The starting design is a 92-residue helical minibinder, set against a PUM-HD domain-containing protein from the PACMAD clade of grasses.

Target: MDTNHSADSSPLGRSASNNASRLGSSSSSRSSSSSSQRAGDFDADGAGLRSLIRRIKEYGVDQETLHDVTRNLVAFSTHWLGSYAVEACILKCPTPLDRELVAATFAALRDHELAEMVQDEYGSCVLQAFLQSAAKDDFLGQEQPRELAQRIERLPEAVLEQTHAKRTVKAIRRMFTRRGD

Starting binder: MSELFPGVTDRQVRRVVRRFIRRLRREGVDEESLRVIRGLVRYYRRHGMDAPAAMDWIFFNIQENARRRGASQKLMRRIRHLFIEALEEELS

Computed backbone of the complex, before any changes:
Amino acid sequence: MDTNHSADSSPLGRSASNNASRLGSSSSSRSSSSSSQRAGDFDADGAGLRSLIRRIKEYGVDQETLHDVTRNLVAFSTHWLGSYAVEACILKCPTPLDRELVAATFAALRDHELAEMVQDEYGSCVLQAFLQSAAKDDFLGQEQPRELAQRIERLPEAVLEQTHAKRTVKAIRRMFTRRGD
Amino acid sequence: MSELFPGVTDRQVRRVVRRFIRRLRREGVDEESLRVIRGLVRYYRRHGMDAPAAMDWIFFNIQENARRRGASQKLMRRIRHLFIEALEEELS
């Protein structure tokens, strides 16, 4: 009769390490070419990003915030915390000139940057938020957001087949053809 | 990637999750889902993860659980924003 044992003597598989397995295809790994994540002047450490979000909560979207976000638009837009700051700039800019700066920054995105953003879980949300906000902005008018939406729809088919890109194209079509006009 | 939460303590992680759960309850989220989220705090503590790493890991698992349950992109964005609001409220 076997009295002890024993296969249970060591629980294997520390689940925390398994669950902490890399977000290996995280935005940093996918866009770690030097330009797309932390290009520009912004210091990309986590303390800087949290400080920026704290400033937004305390002071709203001020000029320093707007400068930091617009100079690093793709890197912030493709980060779960950074995308919050970008959406704040989209939704809470205090003046029409600030909203124009934001719109110009989106319009200046190159096609490969649009492709990166539209395929990213957070970047696709940012693009949708921008297009929806800009479509309703009487100061900006409809021309810029429609042109950006058309650029997105004209991205290569391999890009547009990606899950987040598909959702974005579907959302764009609802924004600009809904209610007939 | 740089550490997002330097100096964050286990107590702060618990309080962020508690604030987040209160926000989800006001949104009408069911108690089973809230219990799963509370379980993430117990899990990381049992497995020795440090608190700064745990914050990111907890967010990831909240998002993955919602995705597996078929959450829409709009709901995923809402969940993300509620979590960010809870963490900034606690940590500012």
């Amino acid at each position: 009769m076997d009295t002890n044992h024993s296969a249970d003597s060591s629980p294997l598989g520390r689940s925390a390490s398994n669950n902490a397995s890399r977000l290996g295809s995280s935005s940093s790994s996918r866009s770690s070419s030097s330009s797309s994540q932390r290009a520009g002047d912004f210091d990309a450490d986590g303390a800087g990003l949290r400080s920026l979000i704290r400033r937004i909560k305390e002071y709203g979207v001020d000029q320093e915030t707007l400068h930091d976000v617009t100079r690093n638009l793709v890197a912030f837009s493709t980060h779960w915390l950074g995308s919050y700051a970008v959406e704040a700039c989209i939704l809470k800019c205090p003046t029409p000139l600030d909203r124009e700066l934001v719109a110009a920054t989106f319009a200046a995105l190159r096609d490969h940057e649009l492709a990166e953003m539209v395929q990213d879980e957070y970047g696709s949300c940012v693009l949708q938020a921008f297009l929806q906000s800009a479509a309703k902005d009487d100061f900006l008018g409809q021309e810029q957001p429609r042109e950006l939406a058309q650029r997105i729809e004209r991205l290569p088919e391999a890009v547009l087949e990606q899950t987040h890109a598909k959702r974005t194209v579907k959302a764009i079509r609802r924004m600009f053809t809904r209610r007939g006009d | 990637m740089s550490e997002l939460f330097p100096g964050v303590t286990d107590r702060q992680v618990r309080r962020v999750v508690r604030r987040f759960i209160r926000r989800l309850r006001r949104e009408g989220v069911d108690e089973e889902s809230l219990r799963v989220i509370r379980g993430l705090v117990r899990y990381y503590r049992r497995h020795g993860m440090d608190a700064p790493a745990a914050m990111d890991w907890i967010f990831f698992n909240i998002q993955e659980n919602a995705r597996r349950r078929g959450a829409s992109q709009k709901l995923m964005r809402r969940i993300r924003h509620l979590f960010i609001e809870a963490l900034e409220e606690e940590l500012s």

The binder lies across the target's W80, surrounding it with L4 and F5 from the opening loop, D56 and F59 from helix 3, and R80, F83, I84 and L87 from helix 4. Polar contacts flank this cluster. The binder's R67, R77 and E88 form salt bridges with the target's E121, E87 and R50, respectively, and its Q73 hydrogen-bonds to the target's S124 and Q128.

All structures here, and all effects of mutations, are inferred from computation rather than measured. Each mutant is built on the reference, the best design so far, and compared with it. Mutations are always in the binder.

## Mutant 1: D56->E and M76->R

Taken together, D56->E and M76->R are predicted to disfavor binding strongly. D56 hydrogen-bonds to the target's W80, while M76 only grazes the target's E121. Glutamate may be too long to keep that bond, and arginine adds bulk and charge, but the mutant has no reliable pose in which to check either idea.

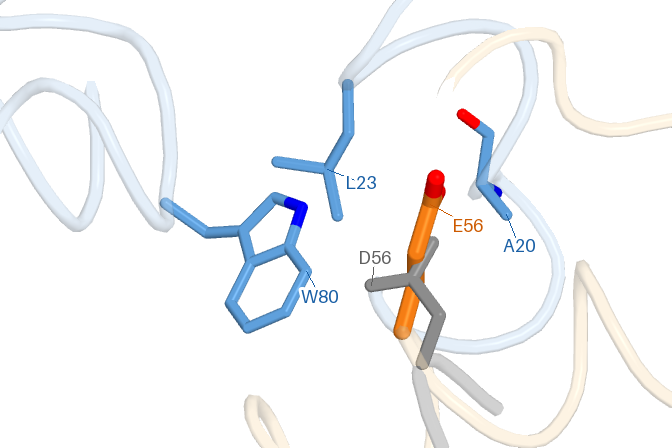
D56->E, with the old side chain in gray, the new one in orange, and target residues A20, L23 and W80 in blue. Throughout, dashed lines are the polar contacts of just the one model drawn; the text goes by what most predictions agree on, which may be fewer bonds.

## Mutant 2: Y43->W and M76->R

Following Y43->W and M76->R, predicted binding is greatly reduced. Y43, in helix 2, has no stable target contact, and again the binder cannot be placed with confidence. Suspicion falls on R76, shared with the previous mutant, although it is never tested alone.

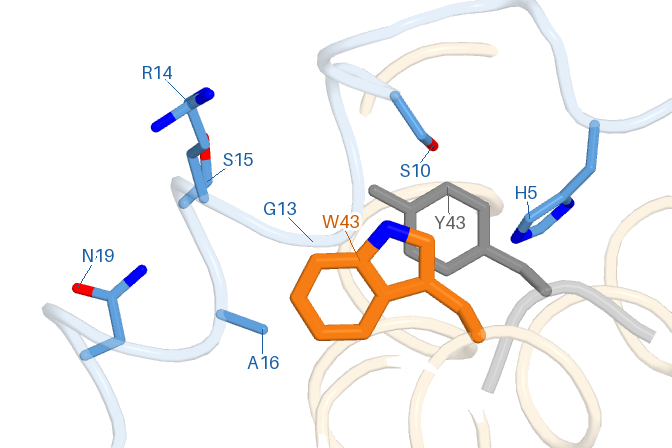
Y43->W, shown with target residues including R14, S15 and N19.

## Mutant 3: F59->H and A86->S

Carrying F59->H and A86->S, the binder is predicted to bind better than the reference. Histidine packs against the target's W80, as phenylalanine does, while position 86 stays off the interface. The pose shifts, and the binder's R80 loses its bonds to the target's S83 and E87. A smaller, polar ring may suit this spot, but the credit belongs to the pair. Both mutations enter the reference.

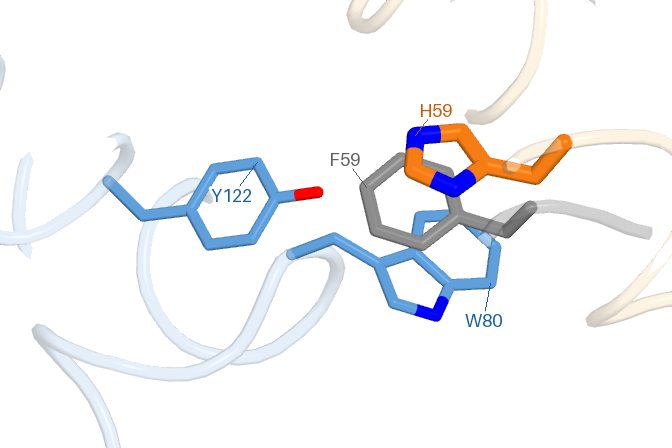
F59->H beside the target's W80 and Y122.

## Mutant 4: Y43->F

With Y43->F, predicted affinity stays about where it was. In the current reference Y43 just brushes the target's P11, and phenylalanine makes no lasting contact. The pose shifts and the binder's S92 leaves the target's R54, yet the tyrosine hydroxyl seems dispensable. The reference is unchanged.

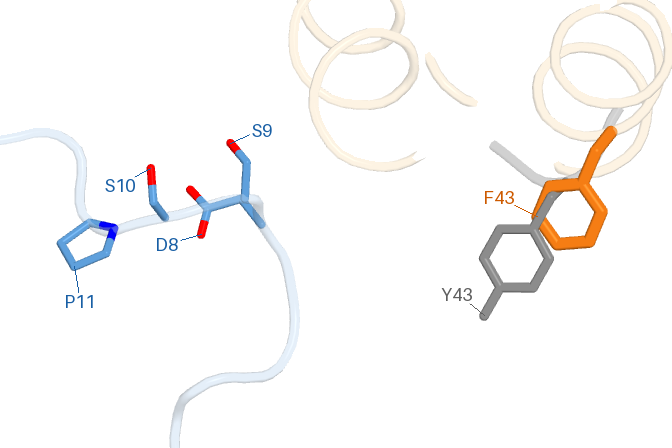
Y43->F with target residues D8 through P11.

## Mutant 5: Y43->V and W57->E

As a pair, Y43->V and W57->E appear to disfavor binding in the model. W57, in helix 3, packs against the target's P11, whereas glutamate only skims the target's R14, and V43 has no steady partner. Rings stack well on proline, so losing that contact may matter, as may removing two large aromatics from the binder's fold.

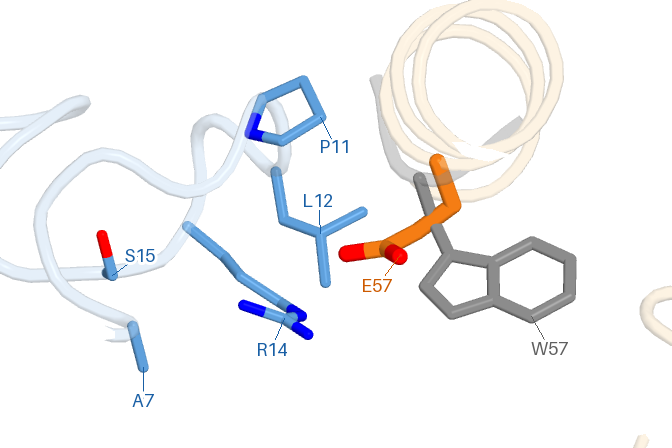
W57->E with target residues including P11 and R14.

## Mutant 6: M1->L and Q73->N

Following M1->L and Q73->N, computed binding is sharply reduced. Position 1 loses only glancing contacts. At position 73, asparagine keeps the hydrogen bond to the target's Q128 but loses the bond to S124 and the packing against C125, plausibly because it is one carbon shorter. The binder's R80 regains its bonds to the target's S83 and E87, without rescuing the mutant.

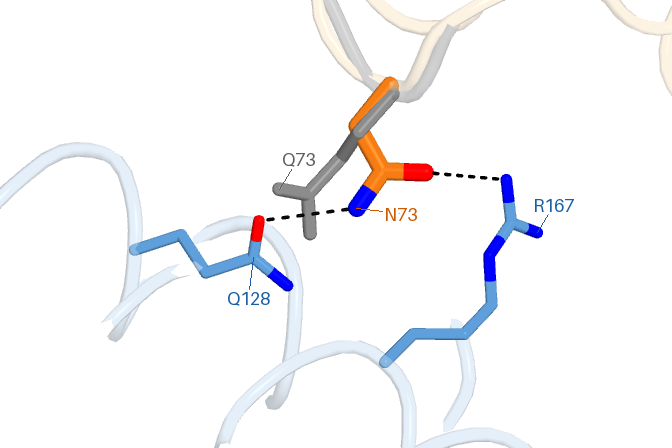
Q73->N near the target's Q128 and R167, with the old binder overlaid on the new pose.

## Mutant 7: H59->F and Q73->P

Carrying H59->F and Q73->P, the binder is expected to bind far worse than the reference, and no dependable pose emerges. Phenylalanine at 59 is compatible with the starting pose, so proline is the likelier cause. It cannot reproduce glutamine's hydrogen bonds to the target's S124 and Q128, and it may distort helix 4.

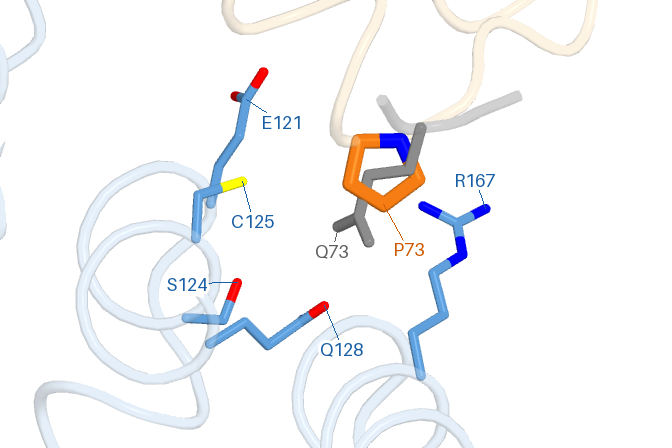
Q73->P with target residues including S124, C125 and Q128.

## Mutant 8: M1->S and H59->F

With M1->S and H59->F, predicted affinity falls. Serine gives up methionine's faint contacts, and F59 still packs against the target's W80. In the shifted pose, the binder's R80 and H81 gain polar bonds, but its L87 comes away from W80. This fits a preference for histidine at 59, though the change at position 1 may contribute.

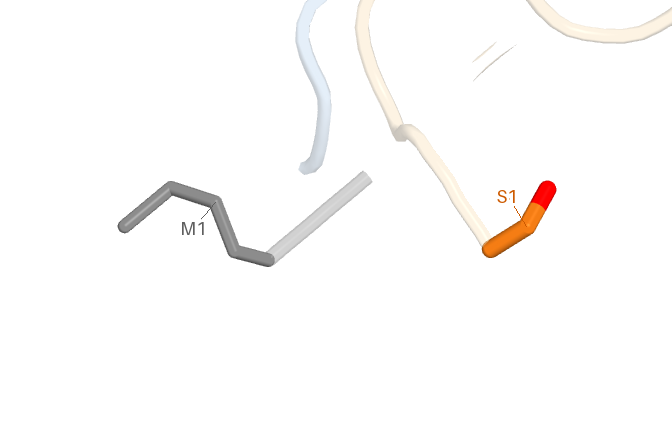
M1->S, with the old binder overlaid on the new pose and no target residue close enough to draw.

## Mutant 9: R68->E and R69->I

Together, R68->E and R69->I appear roughly binding-neutral in the prediction. Neither helix 3 position holds a target contact before or after, which probably explains why so large a change in charge is tolerated. The pair is not kept.

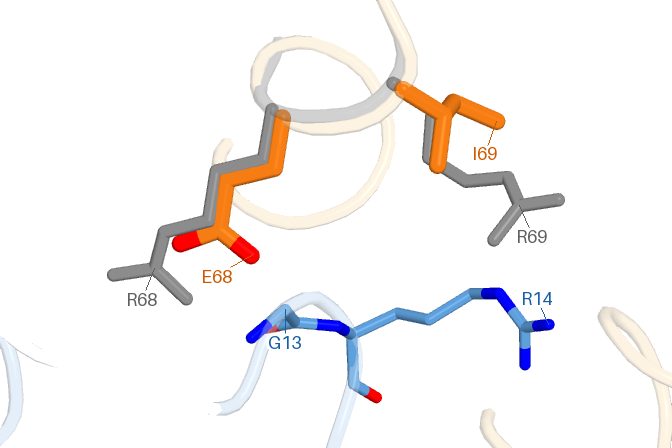
R68->E and R69->I near the target's G13 and R14, with the old binder overlaid on the new pose.

## Mutant 10: M1->Y and S2->E

Following M1->Y and S2->E, modelled binding is essentially unaltered. M1 only brushes the target, S2 has no stable contact in this reference, and neither replacement finds a partner. The tip of the binder seems to contribute little here, and the reference stands.

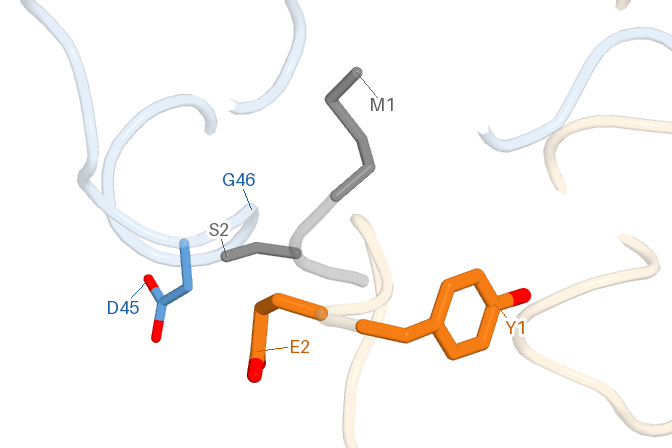
M1->Y and S2->E near the target's D45 and G46, with the old binder overlaid on the new pose.

## Mutant 11: L40->Q and R68->Q

Carrying L40->Q and R68->Q, the binder is predicted to bind better than the reference. Neither position, in helices 2 and 3, engages the target before or after. The pose shifts and the binder's S2 settles against the target's D45, but the contacts offer no clear explanation. Both glutamines are carried forward.

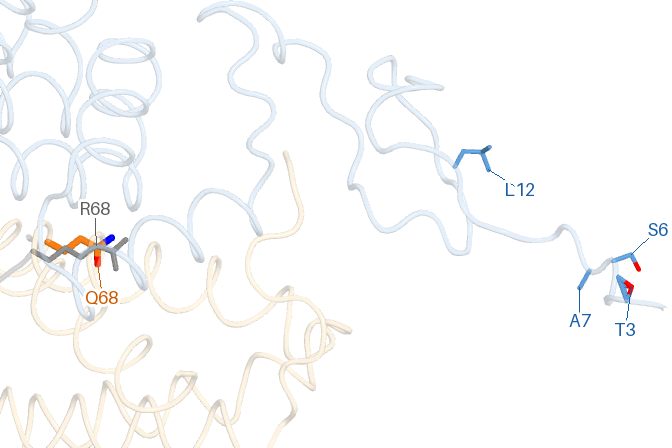
R68->Q with the target's T3, S6, A7 and L12.

## Mutant 12: E88->M

With E88->M, predicted affinity rises. Glutamate forms a salt bridge with the target's R50 and packs against I53 and K57. Methionine gives up the bridge, keeps that packing and adds the target's R54, while the binder's S2 leaves D45. Arginine and lysine have long hydrocarbon stems, so together with I53 they probably offer a greasy surface that suits a flexible, nonpolar side chain. M88 joins the reference.

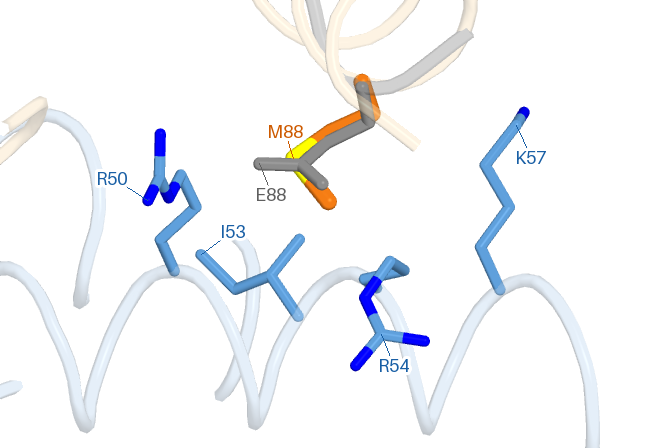
E88->M among the target's R50, I53, R54 and K57, with the old binder overlaid on the new pose.

## Mutant 13: L4->F and E85->A

In combination, L4->F and E85->A are predicted to disfavor binding heavily. L4 rests on the target's G46, and E85 on its Y84. Alanine loses its contact, while phenylalanine meets the target's A39, L49, A75, F76 and H79 and forms a backbone hydrogen bond with L49. These contacts belong to a different pose, however, so one residue's gains may come at the expense of the wider interface.

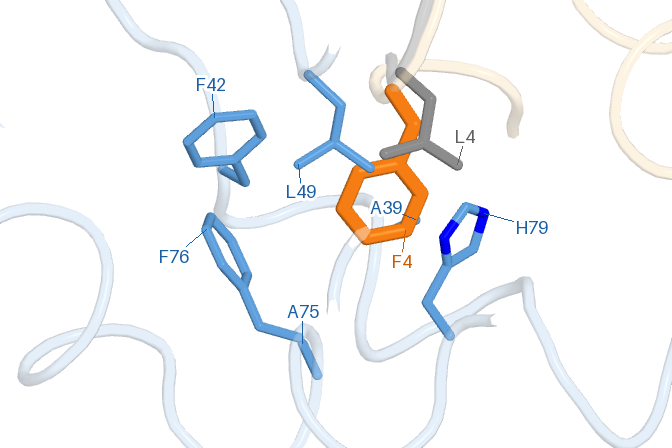
L4->F with target residues including L49, F76 and H79, the old binder overlaid on the new pose.

## Mutant 14: M1->F

Following M1->F, predicted binding is greatly reduced. M1 has no steady contact in this reference, but phenylalanine reaches the target's W80. The binder's D56 and R80 lose their contacts with that tryptophan, and H59 loses a hydrogen bond it makes by now to the target's Y122. The new ring seems to compete with established partners. Tyrosine at position 1, tolerated in mutant 10, stays clear of W80.

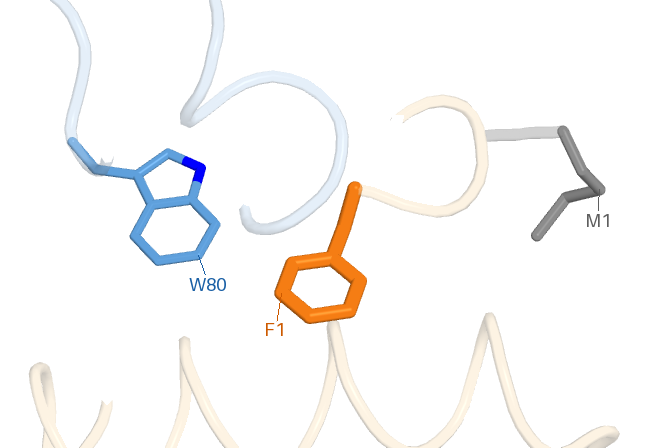
M1->F beside the target's W80, with the old binder overlaid on the new pose.

## Mutant 15: R67->H and I84->F

Carrying R67->H and I84->F, the binder is expected to bind much worse than the reference, and its placement becomes uncertain. R67 forms the salt bridge with the target's E121, which a shorter, mostly neutral histidine is unlikely to keep. I84 fits against the target's W80, L81 and Y84, where phenylalanine may be too bulky. Either change could be responsible.

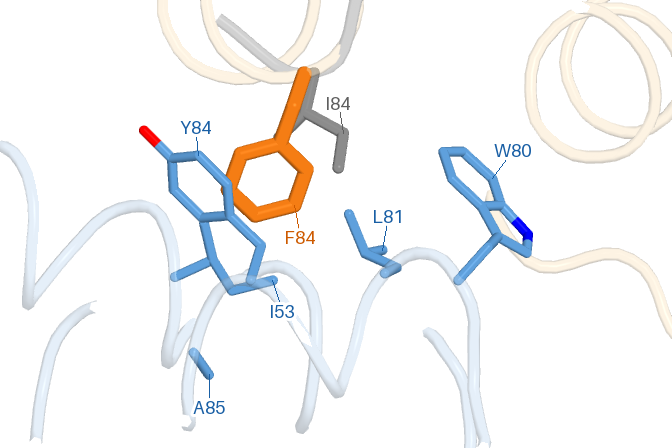
I84->F with target residues including W80, L81 and Y84, the mutant overlaid on the earlier design's pose.

## Mutant 16: F60->L

With F60->L, computed affinity falls. F60, in helix 3, packs against the target's A16. Leucine loses that contact and only grazes the target's Y122 as the pose shifts. Both side chains are hydrophobic, so the ring's reach and flat shape probably make the difference.

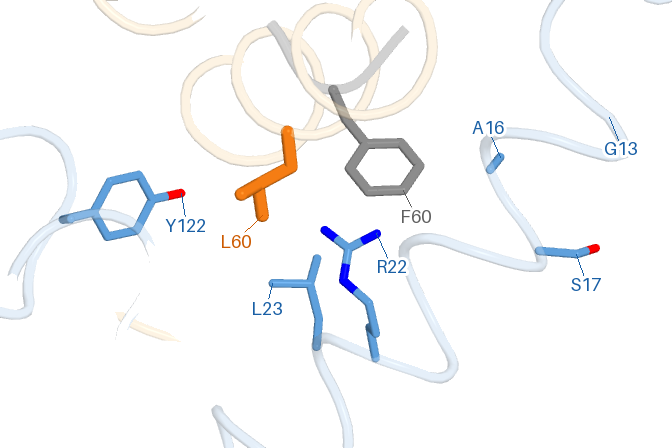
F60->L with target residues including A16 and Y122.

## Mutant 17: R35->L and Q73->N

Taken together, R35->L and Q73->N are predicted to disfavor binding. Position 35, in helix 2, has no steady target contact either way. Asparagine at 73 still touches the target's R167, but loses C125 and the hydrogen bonds to S124 and Q128. As in mutant 6, the shorter amide seems unable to span the site.

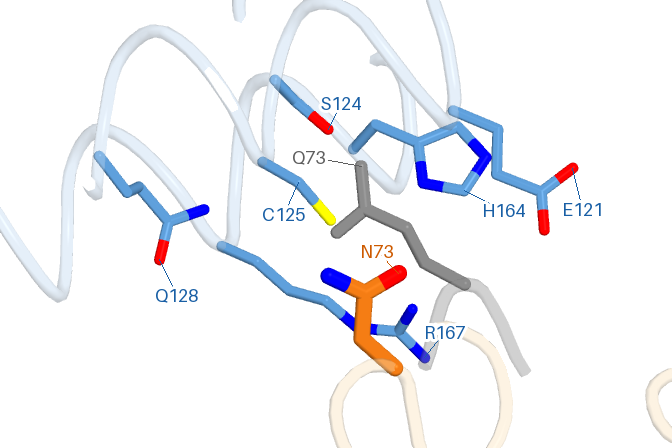
Q73->N with target residues including S124, C125, Q128 and R167.

## The final design and the target's preferences

The best design is mutant 12, which carries L40->Q, F59->H, R68->Q, A86->S and E88->M. Its interface is modelled with confidence, and it is predicted to bind far better than the starting design.

Final binder: MSELFPGVTDRQVRRVVRRFIRRLRREGVDEESLRVIRGQVRYYRRHGMDAPAAMDWIHFNIQENARQRGASQKLMRRIRHLFIESLMEELS

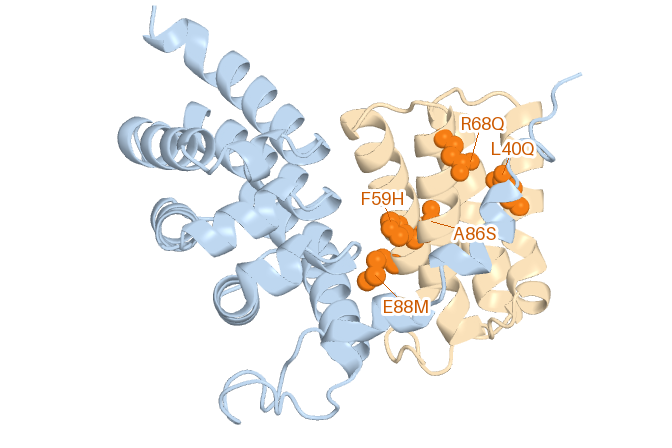
The final complex, with the target in pale blue, the binder in pale orange, and side chains that differ from the start as orange spheres.

The predictions favor a binder that encloses the target's W80, with nonpolar side chains at 5, 83, 84 and 87, arginine alongside at 80, and aspartate at 56 as a hydrogen-bond partner. Histidine at 59 packs against W80 and also bonds to the target's Y122. Single mutations give the clearest support to phenylalanine at 60, against the target's A16, and methionine at 88, against its I53, R54 and K57.

On the polar flank, the favored designs keep a full-length glutamine at 73 for the target's S124 and Q128, and arginines at 67 and 77 for its E121 and E87. These positions are never varied alone, so their individual importance is less certain.

The predictions argue against a ring at position 1 that intrudes on the target's W80 and, more tentatively, against arginine at 76, asparagine or proline at 73, and added bulk at 4 or 84. Above all, they disfavor gaining a local contact at the cost of the packing around W80.